# A minibinder against a DUF2513 domain-containing protein

The target was a DUF2513 domain-containing protein from Bacillota.

Target sequence: MNNIFNSTFEVSLRILIILSEYQDTHISTDTIAAIDFISIYGAEFEISDTNLHGDNIFKFSEFTSRRTLIQQGVKKLVLQNLISVLPSEDGFTYHINNNGRKYINLFESNYAHTYKEMCHKARQFILNRTEKDVLKMINELSIYSLKKRGI

Starting binder: MKEKKSEEKLVKELENAIKEAEELYEKYKREGVSEKKIFLIMMRLAFEIDYAEYILKNSPKDRKKEIKLLKEAYKEFYKLAKIFEKIEKKKKQ

In silico complex, binder last:
Amino acid sequence: MNNIFNSTFEVSLRILIILSEYQDTHISTDTIAAIDFISIYGAEFEISDTNLHGDNIFKFSEFTSRRTLIQQGVKKLVLQNLISVLPSEDGFTYHINNNGRKYINLFESNYAHTYKEMCHKARQFILNRTEKDVLKMINELSIYSLKKRGI
Amino acid sequence: MKEKKSEEKLVKELENAIKEAEELYEKYKREGVSEKKIFLIMMRLAFEIDYAEYILKNSPKDRKKEIKLLKEAYKEFYKLAKIFEKIEKKKKQ
Repeated sequence: MNNIFNSTFEVSLRILIILSEYQDTHISTDTIAAIDFISIYGAEFEISDTNLHGDNIFKFSEFTSRRTLIQQGVKKLVLQNLISVLPSEDGFTYHINNNGRKYINLFESNYAHTYKEMCHKARQFILNRTEKDVLKMINELSIYSLKKRGI
Repeated sequence: MKEKKSEEKLVKELENAIKEAEELYEKYKREGVSEKKIFLIMMRLAFEIDYAEYILKNSPKDRKKEIKLLKEAYKEFYKLAKIFEKIEKKKKQ
């Protein structure tokens, strides 16, 4: 029903918040996707007591579809001049620009505050891990969850 | 207490996002509005809708005010989405 609604606009502000917390650090869409997932489902990573979006047995299926939405979302945010892209040997990376910073600094929302707190915890959780290790961890949690349910 | 405070914040944030969208739509009718401004307000509105849907998914059935506001927020989002699609189609021509 709401494929357009569930696309770029759903994730766009969360992407902008993540990049704001990373400041001048350039990060990939896979890192953005991992941070978003860990922030929302923090209880699965023992960094929170509850999950922001509640308990969802298909949360790991959501991770795969969220990666695609995030790729579309960064394109929109670049086009709207809220973030900038930097090519590298390993692909494209992104960072918030001055326009994006101005918007986030003026934006007030209690959900945004809660999400920022989870984003900080998620960033600390992955601090000493490679992107590959984090993605592998998320994949392993998906497999464990399916085994636990006898699937 | 904690659940009641979270409920009050959800209502306030949805109301603010809806009001912002309504004001933008009225401005668009009078004088036009930039694509960027529509994008920012749609992004904010979608952000609050997304949170509300997830909170209500696991909520008791007595959250009638939030459900009404969510329906209203979807209505405003759809109105802005039509405008945004028009602008994007013109740019591709």

All structures and binding effects described here came from computation rather than experiment.

## The hydrophobic face of helix 2

The first variant combined F47Y, Y54F and Y74F. Binder Phe47 lay among target Leu13, Ile17, Phe107 and Tyr111, Tyr54 hydrogen-bonded to target Arg66, and Tyr74 grazed target Asn2. Our model suggested that these mutations greatly hindered recognition, leaving no reliable pose. A hydroxyl in the crowded site at 47 may have been costly, though no mutation was isolated.

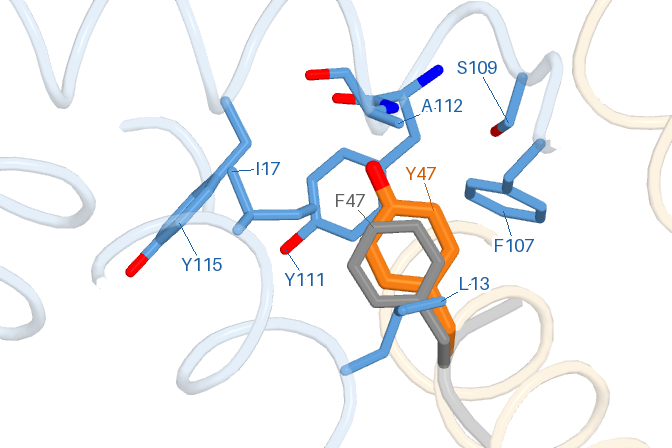
F47Y overlaid on the parent's pose near target Leu13, Phe107 and Tyr111, with the old side chain gray, the new orange and target residues blue. The close-ups each come from a single predicted structure, whose polar contacts are dashed; the text goes by what most predictions agree on, which may be fewer bonds.

Next came E13K, M43S and F84Q. Binder Glu13 touched target Ser109, Met43 met target Ser12, Leu13 and Tyr103, and Phe84 met target Phe9. Owing to these mutations, the predicted complex weakened sharply, and its geometry became uncertain. Two hydrophobic side chains had turned polar and a charge had reversed; any could have contributed.

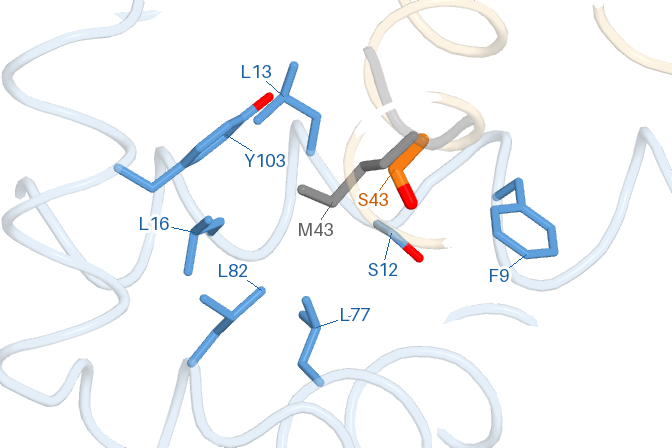
M43S overlaid on the parent's pose near target Ser12, Leu13 and Tyr103.

F39A was paired with Y54H. Binder Phe39 contacted target Phe9, Lys76, Leu77, Gln80 and Leu82, while Tyr54 reached target His53 and Arg66. Against the target, this variant was predicted to perform far worse than the parent and could not be placed reliably. Alanine probably left the ring's site unfilled.

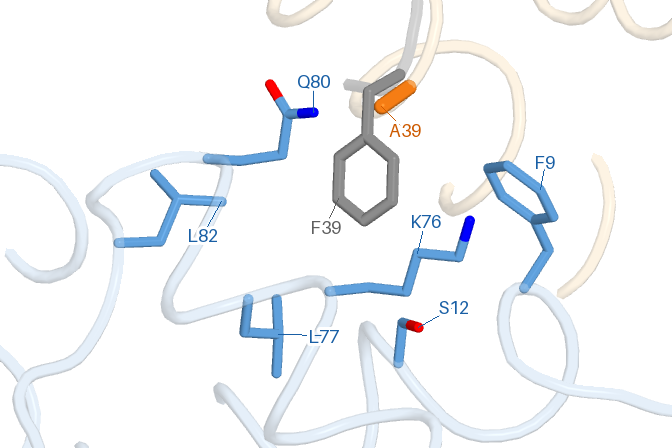
F39A overlaid on the parent's pose near target Phe9, Leu77 and Leu82.

L40F, M42Q and E88Y followed. Binder Leu40 rested against target Leu82 and Tyr103, Met42 touched target Phe9, and Glu88 skimmed target Lys76. Our model suggested much poorer recognition, with no dependable arrangement. Crowding at 40 or polarity at 42 could explain this.

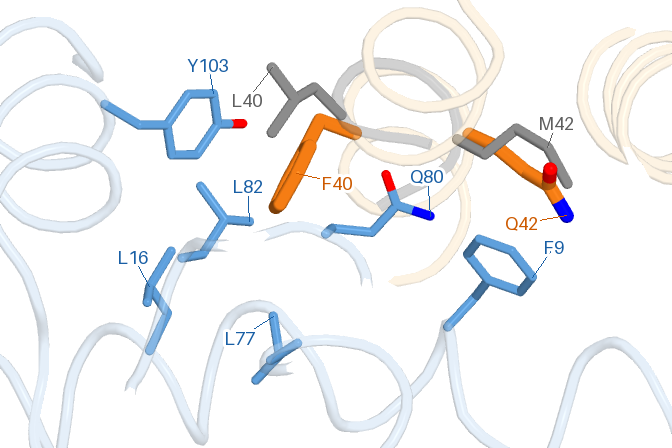
L40F and M42Q overlaid on the parent's pose near target Phe9, Leu82 and Tyr103.

K36F and M43V replaced binder Lys36, loosely beside target Gln80 and Leu82, and Met43, against target Leu13. With these mutations, the modelled complex weakened greatly and lost its defined pose. Valine, short and branched, may have lacked methionine's reach.

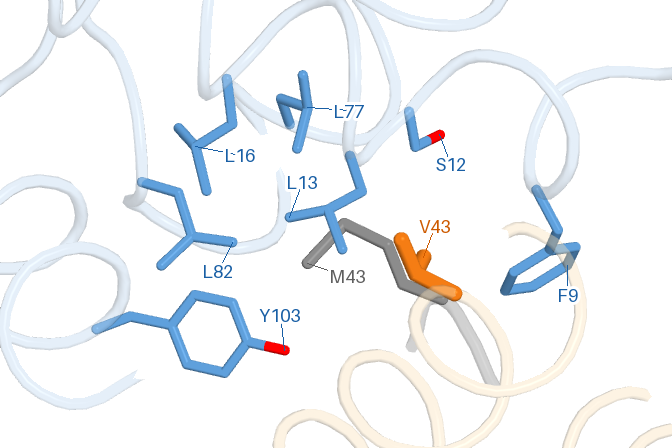
M43V overlaid on the parent's pose near target Ser12, Leu13 and Tyr103.

F39W and R44A altered binder Phe39, between target Phe9 and Leu82, and Arg44, against target Phe107. The variant's predicted performance fell far below the parent's, and its placement was uncertain. Tryptophan may have been too bulky for the site at 39.

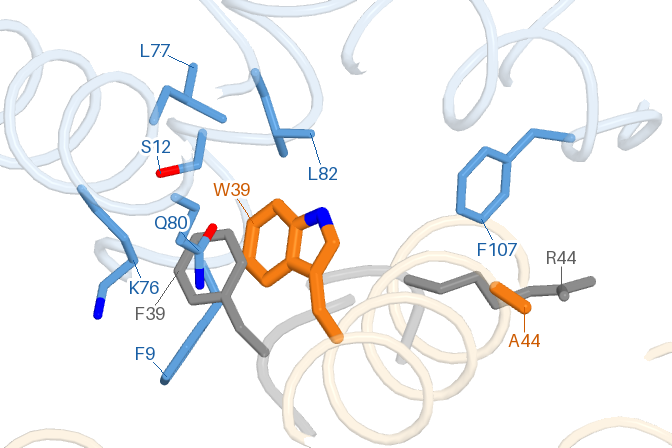
F39W and R44A near target Phe9, Leu82 and Phe107.

## Beside target Gln80 and Leu82

K36H came with K57E. Binder Lys36 only brushed target Gln80 and Leu82, and Lys57 had no lasting contact. Our model suggested essentially unchanged recognition, so the parent stayed. His36 hydrogen-bonded to target Gln80, Glu57 remained free, and the pose shifted. The added bond apparently brought no net benefit.

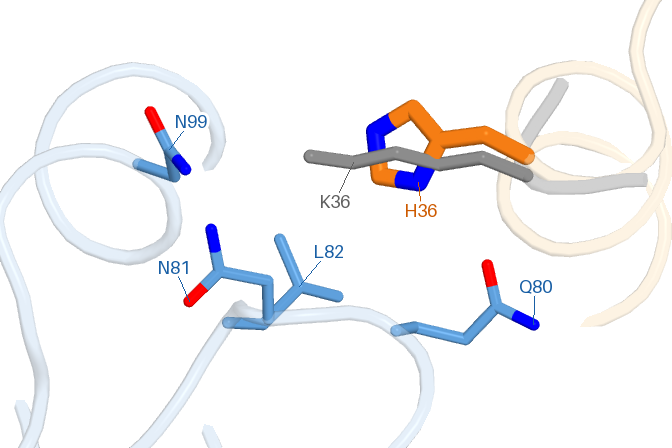
K36H near target Gln80 and Leu82.

L40H, R44K and Y74L changed the binder residues touching target Leu82 and Tyr103, Phe107, and, faintly, Asn2, respectively. Owing to this combination, the predicted complex weakened severely, with no trustworthy pose. Polar histidine may have suited leucine's hydrophobic surroundings poorly.

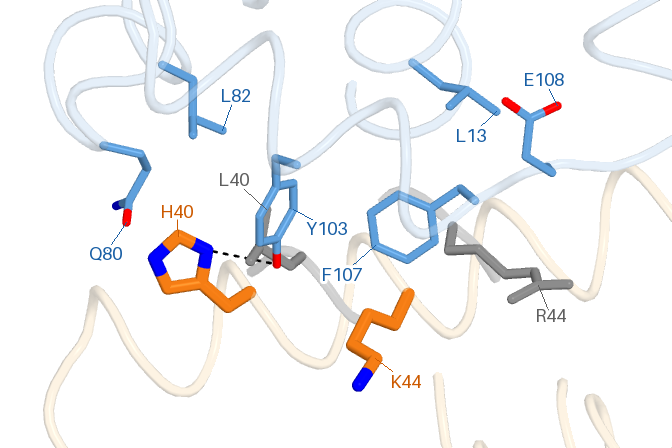
L40H and R44K near target Leu82, Tyr103 and Phe107.

## Around target Glu10 and Ser109

F47M was combined with D50G. Binder Phe47 filled the site around target Leu13 and Tyr111; Asp50 formed a salt bridge with target Arg14 but sat close to target Glu10. This variant was predicted to perform better and became the parent. Met47 kept target Leu13, Phe107 and Tyr111, Gly50 just brushed target Glu10, and binder Glu48 lost its bond to target Ser109. Relief of charge repulsion, methionine's flexibility, or both may have helped.

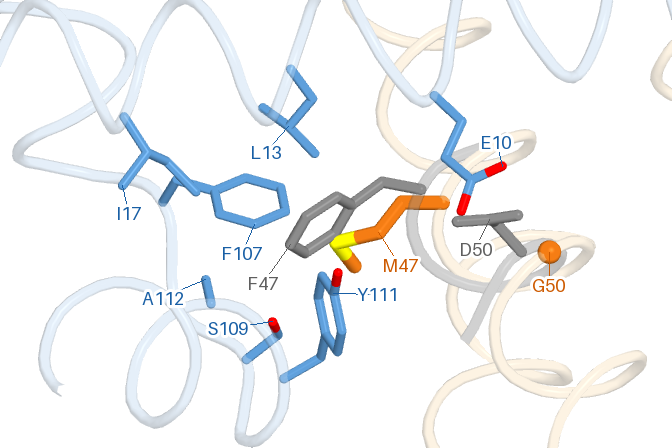
F47M and D50G near target Glu10, Leu13 and Tyr111.

A46H and Y54Q replaced binder Ala46, against target Phe9 and Glu10, and Tyr54, against target His53. Our model suggested that they strongly hindered recognition, and no credible pose emerged. Position 46 probably had little room for a ring, although Y54Q could also have contributed.

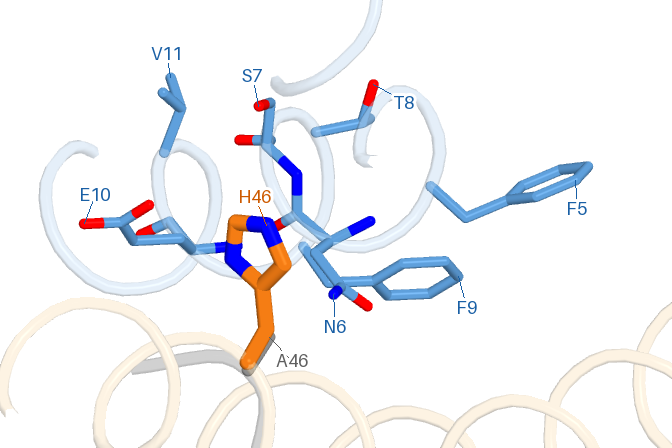
A46H overlaid on the parent's pose near target Phe9 and Glu10.

E13D and Y54R were tried next. Binder Glu13 now hydrogen-bonded to target Asn110, and Tyr54 leaned on target His53. Owing to the pair, the predicted complex strengthened, and both were carried forward. Asp13 added a bond to the backbone of target Tyr111. Arg54 bonded to target His53 and formed a salt bridge with target Glu10, despite nearby target Arg14. Binder Glu48 also regained target Ser109. Better polar complementarity at either site could explain the gain.

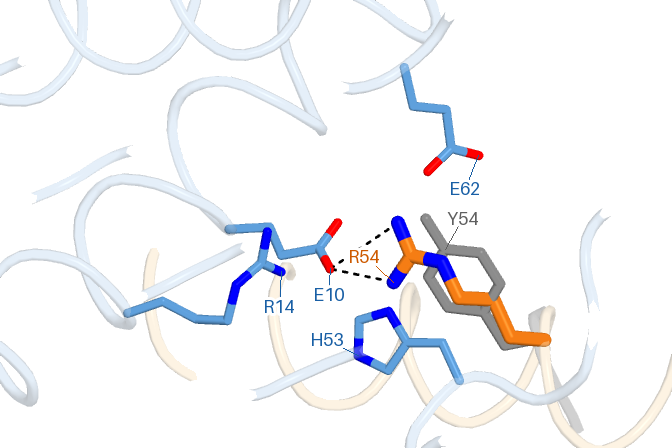
Y54R near target Glu10, Arg14 and His53.

K9L and E48N altered binder Lys9, against target Asn110, and Glu48, hydrogen-bonded to target Ser109. The variant was predicted to perform far worse than the parent. Leu9 kept its contact, but Asn48 hardly reached Ser109, and binder Asp13 and Met43 lost contact with target Ser109 and Leu77, respectively. The interface may have loosened broadly; one missing bond seemed insufficient explanation.

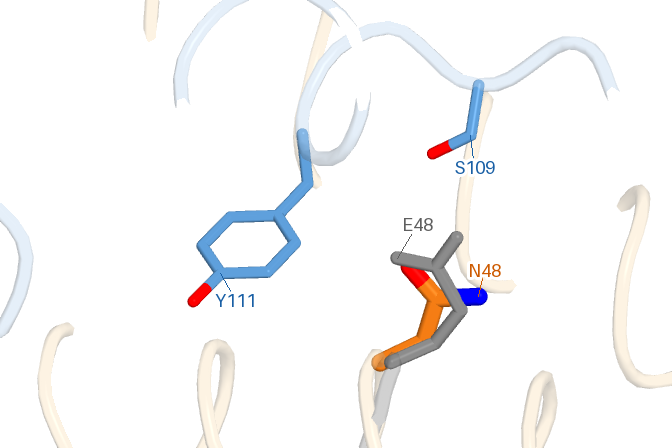
E48N near target Ser109 and Tyr111.

## From target Phe9 to Tyr103

F39H and M43V changed binder Phe39 and Met43, which both touched target Phe9 and Leu77. Our model suggested a severe loss of recognition, without a settled pose. A polar ring and a shorter side chain probably filled this hydrophobic patch poorly.

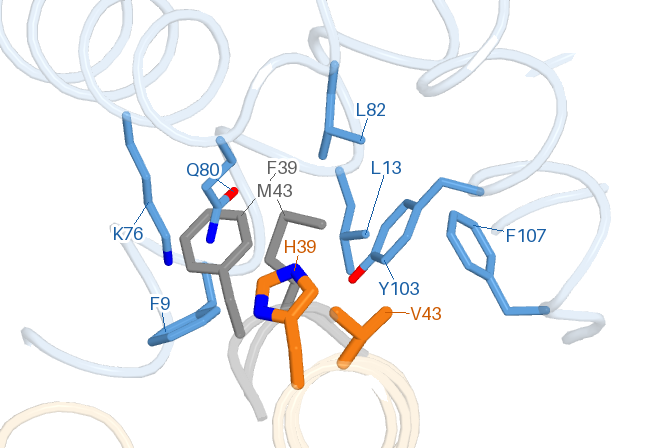
F39H and M43V near target Phe9, Leu13 and Leu82.

K36L, R44A and N58Q came together. Binder Lys36 skimmed target Leu82, Arg44 touched target Phe107 and bonded to the backbone of target Glu108, and Asn58 grazed the target's His53 loop. With these mutations, the modelled complex strengthened, giving a new parent. Leu36 nestled against target Leu82 and Tyr103, Ala44 still touched Phe107, and Gln58 bonded to the backbone of target His53 and Asp55. Extra hydrophobic contact and glutamine's longer reach plausibly helped. Tolerance of R44A here also pointed toward F39W as the earlier problem.

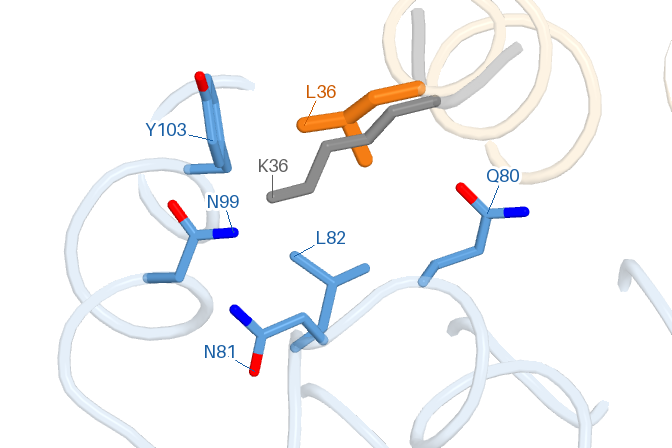
K36L near target Leu82 and Tyr103.

E48L and F84L replaced binder Glu48, bonded to target Ser109, and Phe84, against target Phe9. The variant was predicted to perform on par with the parent, which was retained. Leu48 met target Tyr111, Leu84 kept Phe9, and binder Arg54 gained a salt bridge with target Glu62. New contacts may have offset the lost hydrogen bond.

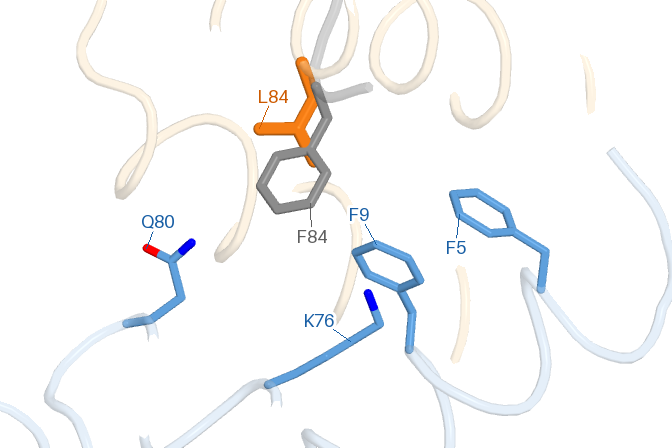
F84L near target Phe5 and Phe9.

## Around target Asn110 and Tyr111

K9Y, M47G and A81W changed binder Lys9, against target Asn110; Met47, against target Leu13, Tyr111 and Ala112; and Ala81, against target Phe5. Our model suggested that recognition was about the same, and the parent stayed. Tyr9 kept Asn110, Gly47 made only faint contacts, and binder Asp13 lost some bonds. Trp81 reached both target Phe5 and Phe9, perhaps compensating.

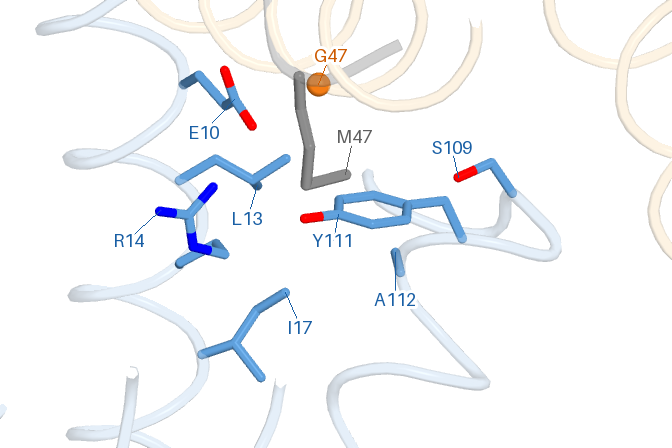
M47G near target Leu13, Tyr111 and Ala112.

E35Q and M47E altered binder Glu35, bonded to target Gln80, and Met47, beside target Leu13 and Tyr111. Owing to these mutations, the predicted complex weakened. Gln35 preserved the bond, while Glu47 kept Leu13 and Tyr111 but lost target Ala112. A carboxylate among hydrophobic residues and near target Glu10 was the likelier cost.

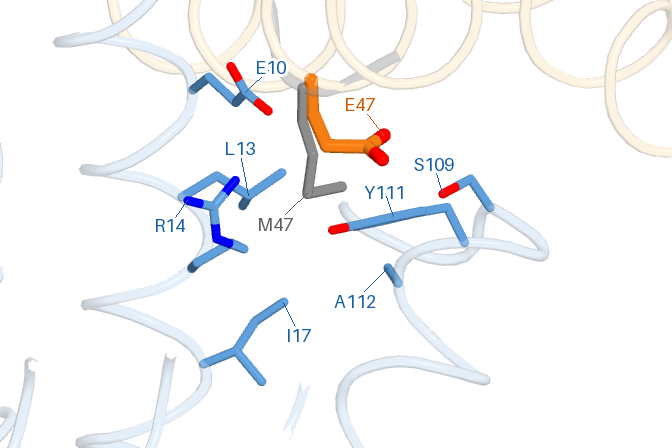
M47E near target Glu10, Leu13 and Tyr111.

D13L, L36E and E85R replaced binder Asp13, bonded to target Asn110 and Tyr111; Leu36, against target Leu82 and Tyr103; and Glu85, grazing target Phe5. This variant was predicted to perform far worse than the parent. Binder Leu13 only brushed target Tyr111, Glu36 only brushed target Gln80, and Arg85 made no stable contact. Losing a hydrogen-bond network and a hydrophobic contact together probably explained the drop.

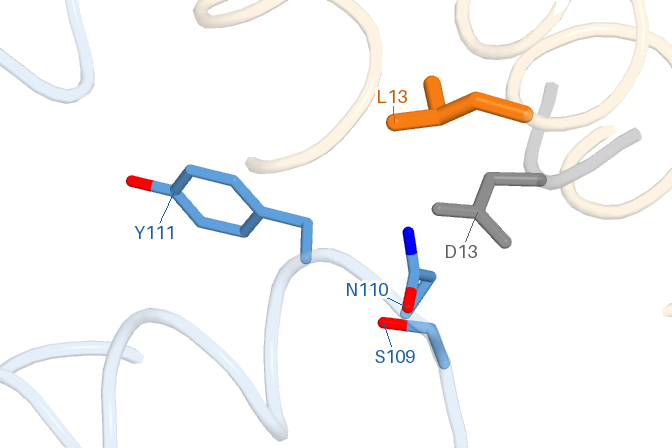
D13L near target Ser109, Asn110 and Tyr111.

## What the target wants from a binder

The best design carried E13D, K36L, R44A, F47M, D50G, Y54R and N58Q. It was predicted to bind far better than the start, with a confidently modelled interface.

Final binder: MKEKKSEEKLVKDLENAIKEAEELYEKYKREGVSELKIFLIMMALAMEIGYAERILKQSPKDRKKEIKLLKEAYKEFYKLAKIFEKIEKKKKQ

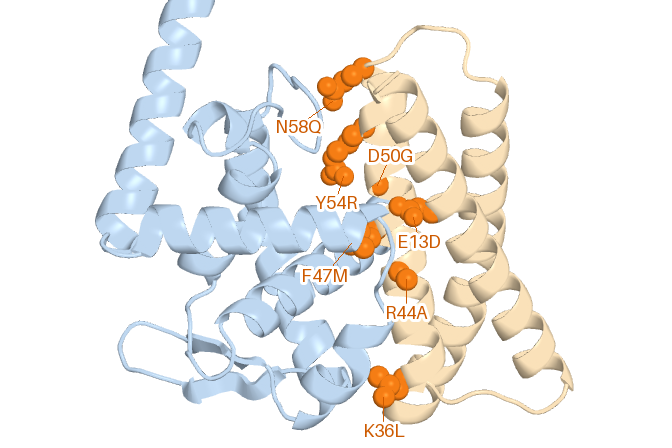
The final complex, with the target pale blue, the binder pale orange and side chains differing from the start as orange spheres.

Mutations always came in groups, so preferences at single positions remained inferences. The predictions favored a hydrophobic face on binder helix 2: Leu36, Phe39, Leu40, Met42, Met43 and Met47, covering target Phe9, Leu13, Leu77, Leu82, Tyr103, Phe107 and Tyr111. Small residues suited binder positions 44, 46 and 50, while hydrophobic residues at 77, 81 and 84 covered target Phe5 and Phe9.

Around this core, the predictions favored polar partners: binder Asp13 for the target's Asn110 and Tyr111 backbone, Arg54 for target Glu10 and His53, and Gln58 for the backbone of the target's His53 loop. They argued against replacing binder Phe39, Leu40 or Met43, adding bulk at 46, placing acids at 36, 47 or 50, and removing the hydrogen-bonding carboxylate at 13.